The target is a DUF4388 domain-containing protein from an unclassified Nitrospirota bacterium, and the sequence used may be just one of its domains. The binding site is a face of beta strands and their adjoining loops, where hydrophobic side chains lie among charged ones.

Target sequence: MARIRSFADVLRELHEAKKSGQLFVLVLESSEDLIRIYLKNGEIYYVSYGSATGQDALDIVEYYTFDNATFVEGSTPPAGVVASNFQTEKFISLMAKADKKVRVP

The starting design is a 92-residue minibinder: SFSVWYRPVERAKRIGEELIERIEKDEELRELYEDYSLSELRQALEDLEDGDEEELAAKLILILVRVARSLKDKEIYERVEDIIDDVIEENQ

Modelled complex:
Amino acid sequence: MARIRSFADVLRELHEAKKSGQLFVLVLESSEDLIRIYLKNGEIYYVSYGSATGQDALDIVEYYTFDNATFVEGSTPPAGVVASNFQTEKFISLMAKADKKVRVP
Amino acid sequence: SFSVWYRPVERAKRIGEELIERIEKDEELRELYEDYSLSELRQALEDLEDGDEEELAAKLILILVRVARSLKDKEIYERVEDIIDDVIEENQ
């Protein structure tokens, strides 16, 4: 287990270390759905949250809060998933801005 | 702060089963987690045909930590974290 300042910093470490696998996150606002973020060589290529996928999922999770995550190295999405060309650094920056918004109750 | 748990893709089912077992054997933790349907999670792990073992094991870790943090009891929180670290390390 590693203690890190924020969700954005977790993504940055995975990106810089060029990790491949799946990041699972629960949002604080709900315990029913997981955020699933898939990376290959540090680049995000698929995201889901409930029935939302891709950019729709990213747009939704921007407004949520997070407290912990599990990274499963080597994990891949189900067959038939269409990978997207995400701008990983842009998403990390977006999450860093969102973390600042949420720290105010 | 934010906690990140790293594990390989292998043995997700065994990790999930051992986590539940460790919680159920600790009388205090078992009572704290009684309302979180650990037996339902155990059954889901055993019945996986096409299920996502990685998702269930990951969700279990995240829920264990979420509940422990909600109590704002450092001893309980650290004990749960230690259990998770131990189970992951033993299954690498």

At the start, the binder lays helix 4 across this face, with further contacts from its N-terminal loop and helix 5. Each variant is made from the working design, the best so far, and compared with it. All structures, and all verdicts on whether binding improves, weakens or holds, are computed rather than measured. Mutated positions always belong to the binder.

## Variant 1: position 66

The mutation is R to Q at position 66, in helix 4. The arginine rests against target L26 and L28, hydrogen-bonds to the backbone of target L26 and V27, and forms a salt bridge with target D67.

The change is expected to reduce affinity sharply, and no reliable binding pose emerges. Glutamine, shorter and uncharged, probably cannot sustain this network.

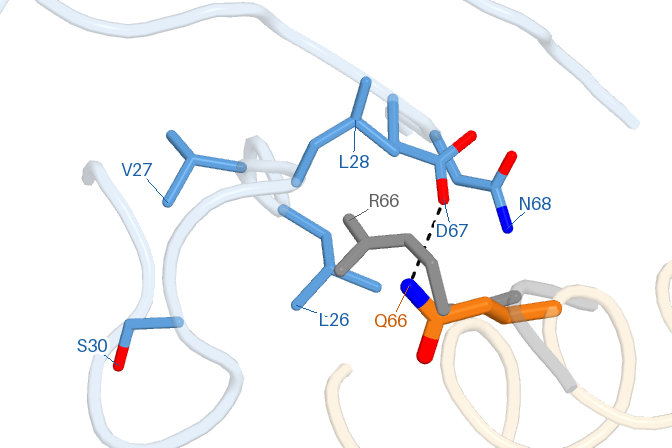
R to Q at position 66, with the old side chain gray, the new one orange, and target residues including L26, V27, L28 and D67 blue. Each close-up shows one of several predicted models, with close polar atoms joined by dashes; the text counts only contacts that most of the models share.

## Variant 2: positions 58, 62 and 81

This variant combines A to E at position 58, L to V at position 62 and E to K at position 81. In helix 4, A58 touches target F24 and T70, while L62 sits among target F24, V25, L26, N68 and A69. E81, in helix 5, pairs with target R3.

It ranks far lower and cannot be placed with confidence. A charge beside target F24 or a smaller side chain at 62 could spoil the hydrophobic fit, but neither is tested alone.

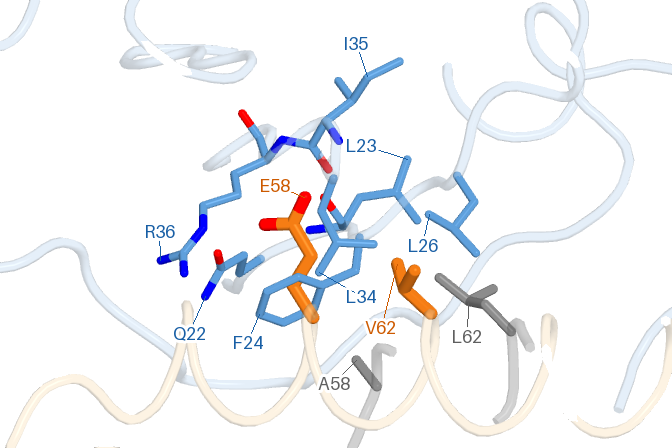
L to V at position 62 and A to E at position 58, overlaid on the earlier pose near target F24, L26 and L34.

## Variant 3: position 51

The mutation is G to D at position 51, a loop residue with no persistent target contact.

It is predicted to be helpful and enters the working design. The aspartate makes no lasting contact either. Elsewhere, binder Y77 gains a hydrogen bond to the backbone of target A2, and binder F2 leaves target A69. These contacts do not clearly explain the gain.

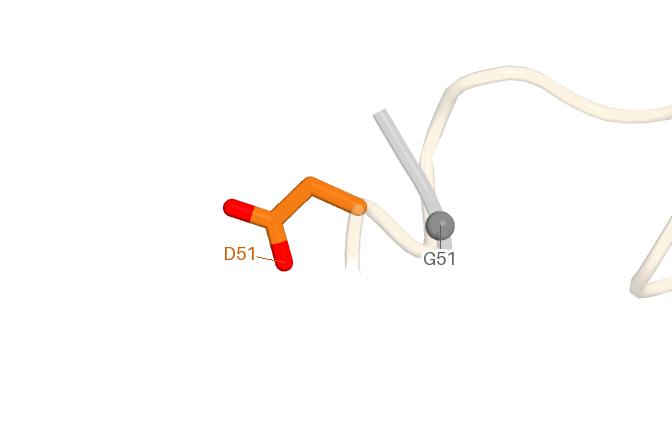
G to D at position 51, with no target residue near enough to show.

## Variant 4: positions 3, 62 and 81

Here S to N at position 3 joins L to F at position 62 and E to Q at position 81. The backbone of binder S3 hydrogen-bonds to target T70, binder L62 nestles against target F24, L26 and L34, and binder E81 now only grazes target M1 and A2.

The variant underperforms badly in silico, yielding no dependable pose. Phenylalanine may be too bulky for the leucine's place, though the other mutations could contribute.

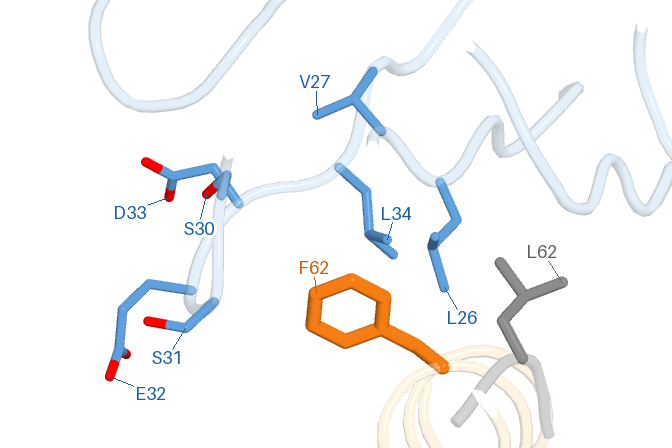
L to F at position 62, near target L26, V27 and L34.

## Variant 5: positions 5, 54 and 65

The mutations are W to Q at position 5, E to I at position 54 and V to R at position 65. W5, in the N-terminal loop, touches target V72 and pairs backbones with target E73. In helix 4, E54 hydrogen-bonds to target S75, and V65 brushes target N68.

Together they are expected to enhance affinity, and all are kept. Binder I54 now lies against target F24 and V72, binder Q5 pairs backbones with target F71, and binder R65 makes only glancing contacts. Extending the hydrophobic contact with isoleucine is a plausible cause, although its effect is not isolated.

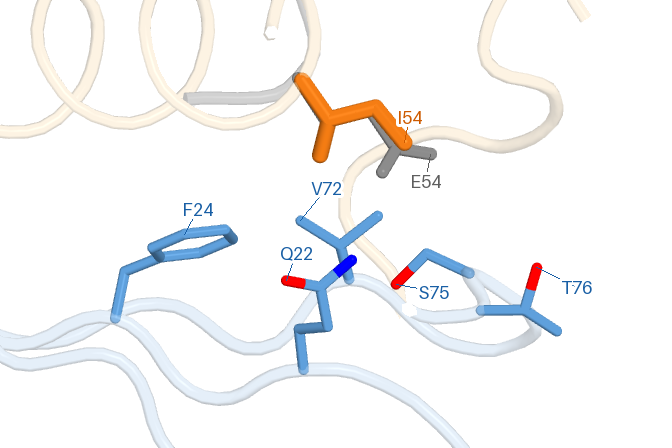
E to I at position 54, near target F24, V72 and S75.

## Variant 6: positions 3, 6 and 58

This variant carries S to A at position 3, Y to F at position 6 and A to P at position 58. The old residues respectively graze target F71, touch target V72 and rest on target F24.

It ranks far lower. Binder A3 meets target E73, binder F6 keeps target V72, and binder P58 touches target F24 and V72, while binder K59 loses a hydrogen bond to the backbone of target S31. Proline lacks the backbone hydrogen that helices use for bonding, so it may distort helix 4 despite its added contact.

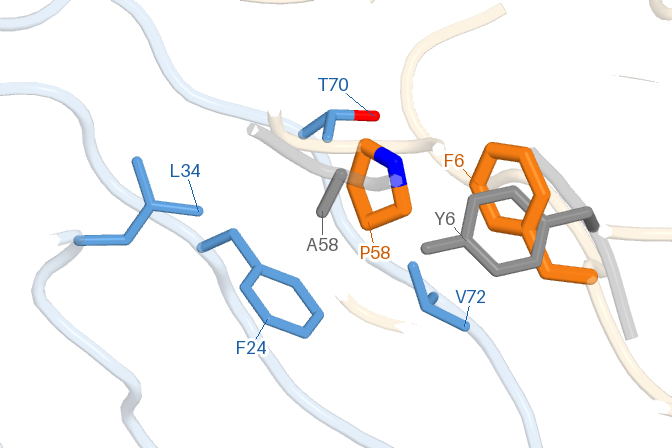
A to P at position 58 and Y to F at position 6, with target F24, L34, T70 and V72.

## Variant 7: positions 48, 56 and 69

The mutations are L to A at position 48, L to Y at position 56 and R to N at position 69. Neither L48, in a loop, nor L56, in helix 4, consistently touches the target. R69, also in helix 4, forms a salt bridge with target D67 but presses against the like-charged target R103.

The variant outperforms the working design in silico and replaces it. Binder A48 and Y56 stay off the interface, and N69 skims target A2 and R103. Binder D51 now bonds to target Q22 and R36, and binder E81 reaches target P105. Relief of charge repulsion may outweigh the lost salt bridge.

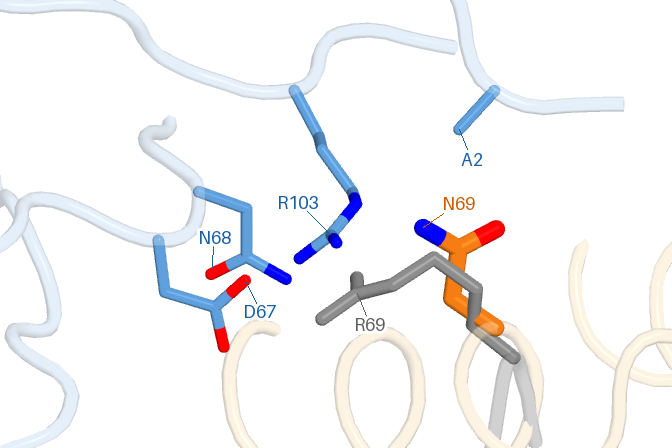
R to N at position 69, near target A2, D67 and R103.

## Variant 8: positions 3, 77 and 81

Next come S to K at position 3, Y to M at position 77 and E to K at position 81. Binder S3 lightly touches target F71 and E73. In helix 5, Y77 lies against target M1 and A2, and E81 against target P105.

The combination is predicted to be harmful. Binder K3 and M77 hold no stable contact, and K81 only grazes target M1, suggesting that helix 5 loses a useful hold on the target's chain ends.

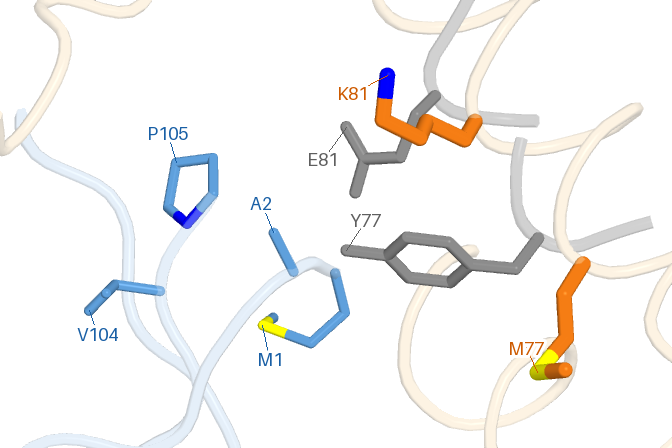
Y to M at position 77 and E to K at position 81, near target M1, A2 and P105.

## Variant 9: positions 59, 62 and 74

This variant has K to R at position 59, L to F at position 62 and K to E at position 74. K59, in helix 4, touches target E32 and L34 and hydrogen-bonds to the former's backbone. Binder L62 occupies its hydrophobic site, and K74, in helix 5, brushes target M1.

It ranks much lower, with no trustworthy pose. Phenylalanine at 62, shared with variant 4, is the likeliest cause, though again it comes with other mutations.

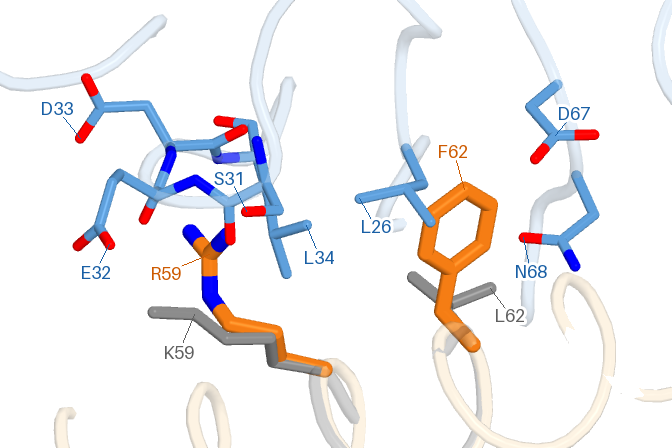
L to F at position 62 and K to R at position 59, overlaid on the earlier pose near target L26, E32 and L34.

## Variant 10: positions 55, 59 and 66

Helix 4 receives E to W at position 55, K to E at position 59 and R to D at position 66. Binder E55 touches target F24 and forms a salt bridge with target R36. Binder K59 bonds to the backbone of target E32, and binder R66 to target D67 and the backbone of target V27.

These mutations are expected to reduce affinity greatly, and the complex cannot be modelled confidently. The charge reversals would place acids near target E32 and D67, probably causing repulsion. The tryptophan's own effect is unknown.

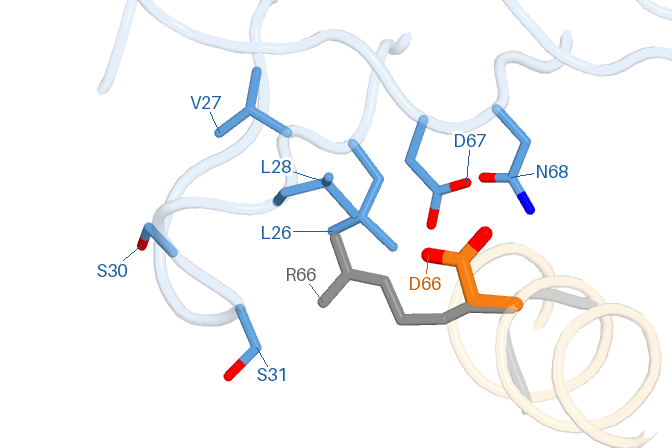
R to D at position 66, overlaid on the earlier pose near target V27, L28 and D67.

## Variant 11: positions 7, 55 and 69

The mutations are R to Q at position 7, E to Y at position 55 and N to G at position 69. R7, in the N-terminal loop, touches target G74, binder E55 engages target F24 and R36, and binder N69 skims target A2 and R103.

The set is predicted to be harmless but no better, and is not kept. Binder Y55 covers target F24 and L34 and hydrogen-bonds to the latter's backbone. Binder Q7 meets target F71 and V72, and G69 grazes target R103. Losses may offset these gains: the salt bridge at 55 is gone, binder Y6 leaves target V72, and binder E81 leaves target P105.

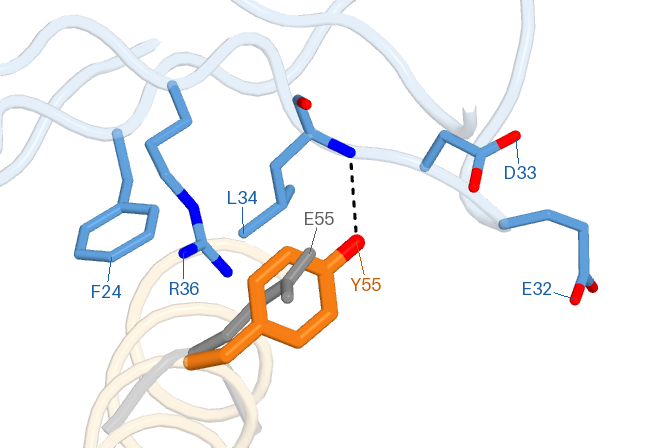
E to Y at position 55, near target F24, L34 and R36.

## Variant 12: positions 9, 55 and 72

Now E to Y at position 55 comes with V to A at position 9 and K to G at position 72. Binder E55 contacts target F24 and R36, whereas V9, in helix 1, and K72, in a loop, have no regular target partner.

The variant ranks higher and becomes the working design. Binder Y55 lies against target F24, L34 and R36 and bonds to the backbone of target L34. Binder G72 just reaches target M1, and binder F2 loses contact with target V10, L23 and F71. The tyrosine probably helps, a benefit that its companions in variant 11 may have masked.

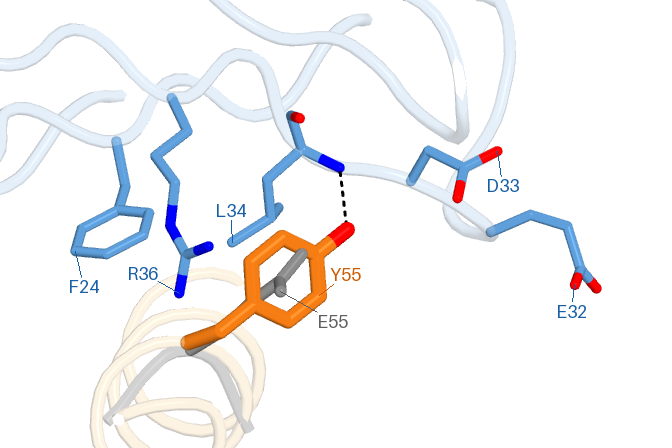
E to Y at position 55, with target F24, E32, L34 and R36.

## Variant 13: positions 54, 55 and 63

Helix 4 takes I to E at position 54, Y to E at position 55 and I to K at position 63. Binder I54 touches target F24 and V72, binder Y55 covers target F24, L34 and R36, and binder I63 grazes target L26.

The variant underperforms in silico. Binder E54 makes only faint contacts, and E55 regains its salt bridge with target R36 but loses target L34. Binder K63 bonds to target E32 and the backbone of target S31. The new charge pairs apparently cannot repay the lost hydrophobic contact.

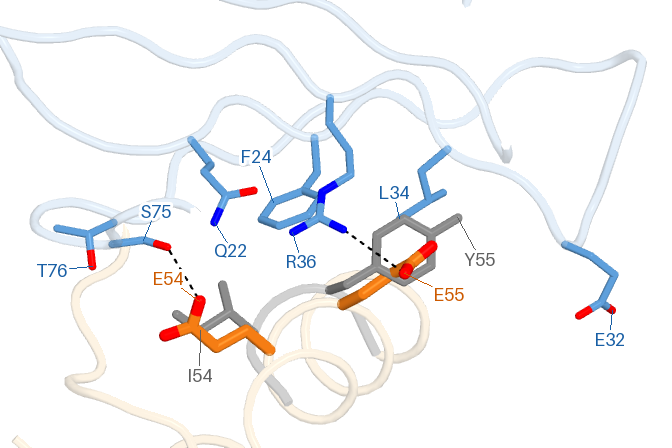
Y to E at position 55 and I to E at position 54, near target F24, L34, R36 and S75.

## Variant 14: position 55

The only mutation is Y to E at position 55, removing the ring that lies against target F24, L34 and R36.

It ranks lower. The glutamate still touches target F24 and forms a salt bridge with target R36, and binder D51 gains bonds to target Q22 and R36. This isolates the preference for tyrosine, which likely stems from its packing and hydrogen bond with target L34.

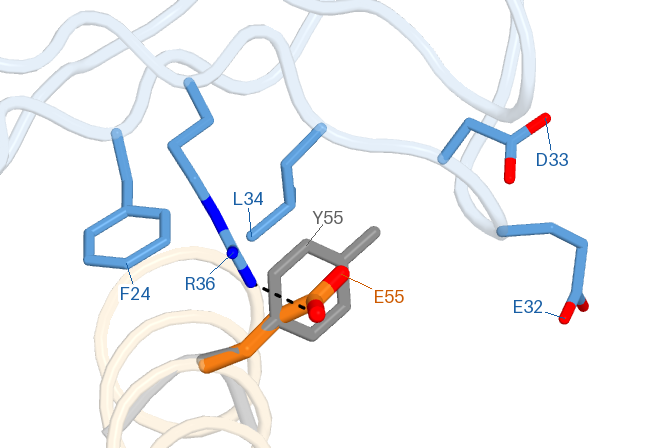
Y to E at position 55, near target F24, L34 and R36.

## Variant 15: position 71

The mutation is L to S at position 71, at the end of helix 4, where the leucine has no sustained target contact.

It ranks about the same and is not carried forward. Serine also stays clear of the target, which probably explains the tolerance. Binder F2 picks up target V10, L23 and A69, while binder Y55 loses target R36.

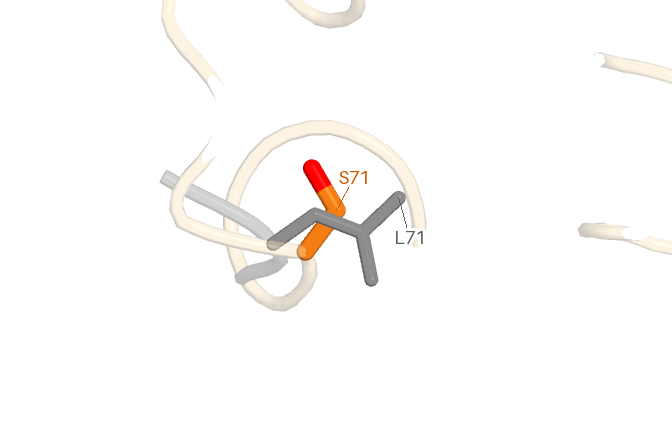
L to S at position 71, with no target residue near enough to show.

## Variant 16: position 62

Here L to F at position 62 is made alone. The leucine fits among target F24, L26, L34, N68, A69 and T70, and its backbone hydrogen-bonds to target N68.

The mutation is predicted to be very harmful, leaving no convincing pose. The site seems too tight for a rigid aromatic ring, which could by itself account for variants 4 and 9.

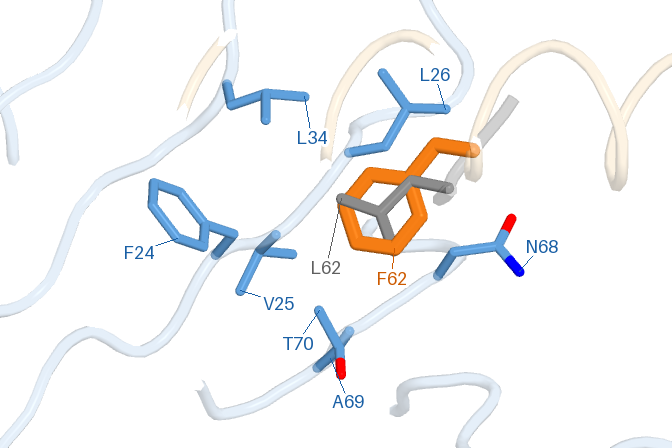
L to F at position 62, among target F24, L26, L34, N68 and T70.

## What the target wants

The best design is variant 12, which includes the mutations of variants 3, 5 and 7. It ranks far higher than the start, and its interface is predicted with confidence.

Final sequence: SFSVQYRPAERAKRIGEELIERIEKDEELRELYEDYSLSELRQALEDAEDDDEIYYAAKLILILRRVANSLGDKEIYERVEDIIDDVIEENQ

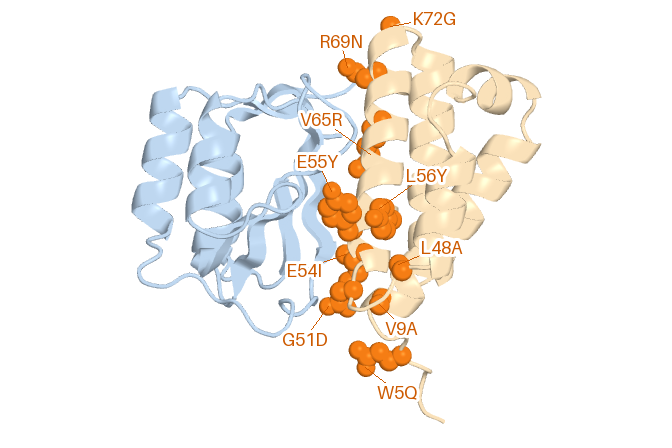
The final complex, with the target pale blue, the binder pale orange and side chains that differ from the start as orange spheres.

The predictions favor a binder whose helix 4 covers the hydrophobic patch of target F24, L26 and L34. Single mutations give the firmest evidence: leucine at 62 for the center, arginine at 66 to reach target D67 and the backbone of target V27, and tyrosine rather than glutamate at 55.

Combined mutations suggest isoleucine at 54, a small alanine at 58, a neutral residue at 69 near target R103, and tyrosine at 77 against the target's N-terminus. At the polar rim, the model pairs binder D52 with target R36 and binder K59 with the backbone of target E32.

The predictions disfavor phenylalanine at 62 and glutamine at 66. Less directly, they warn against proline or glutamate at 58, valine at 62, acids at 59 and 66, and trading hydrophobic coverage for extra salt bridges.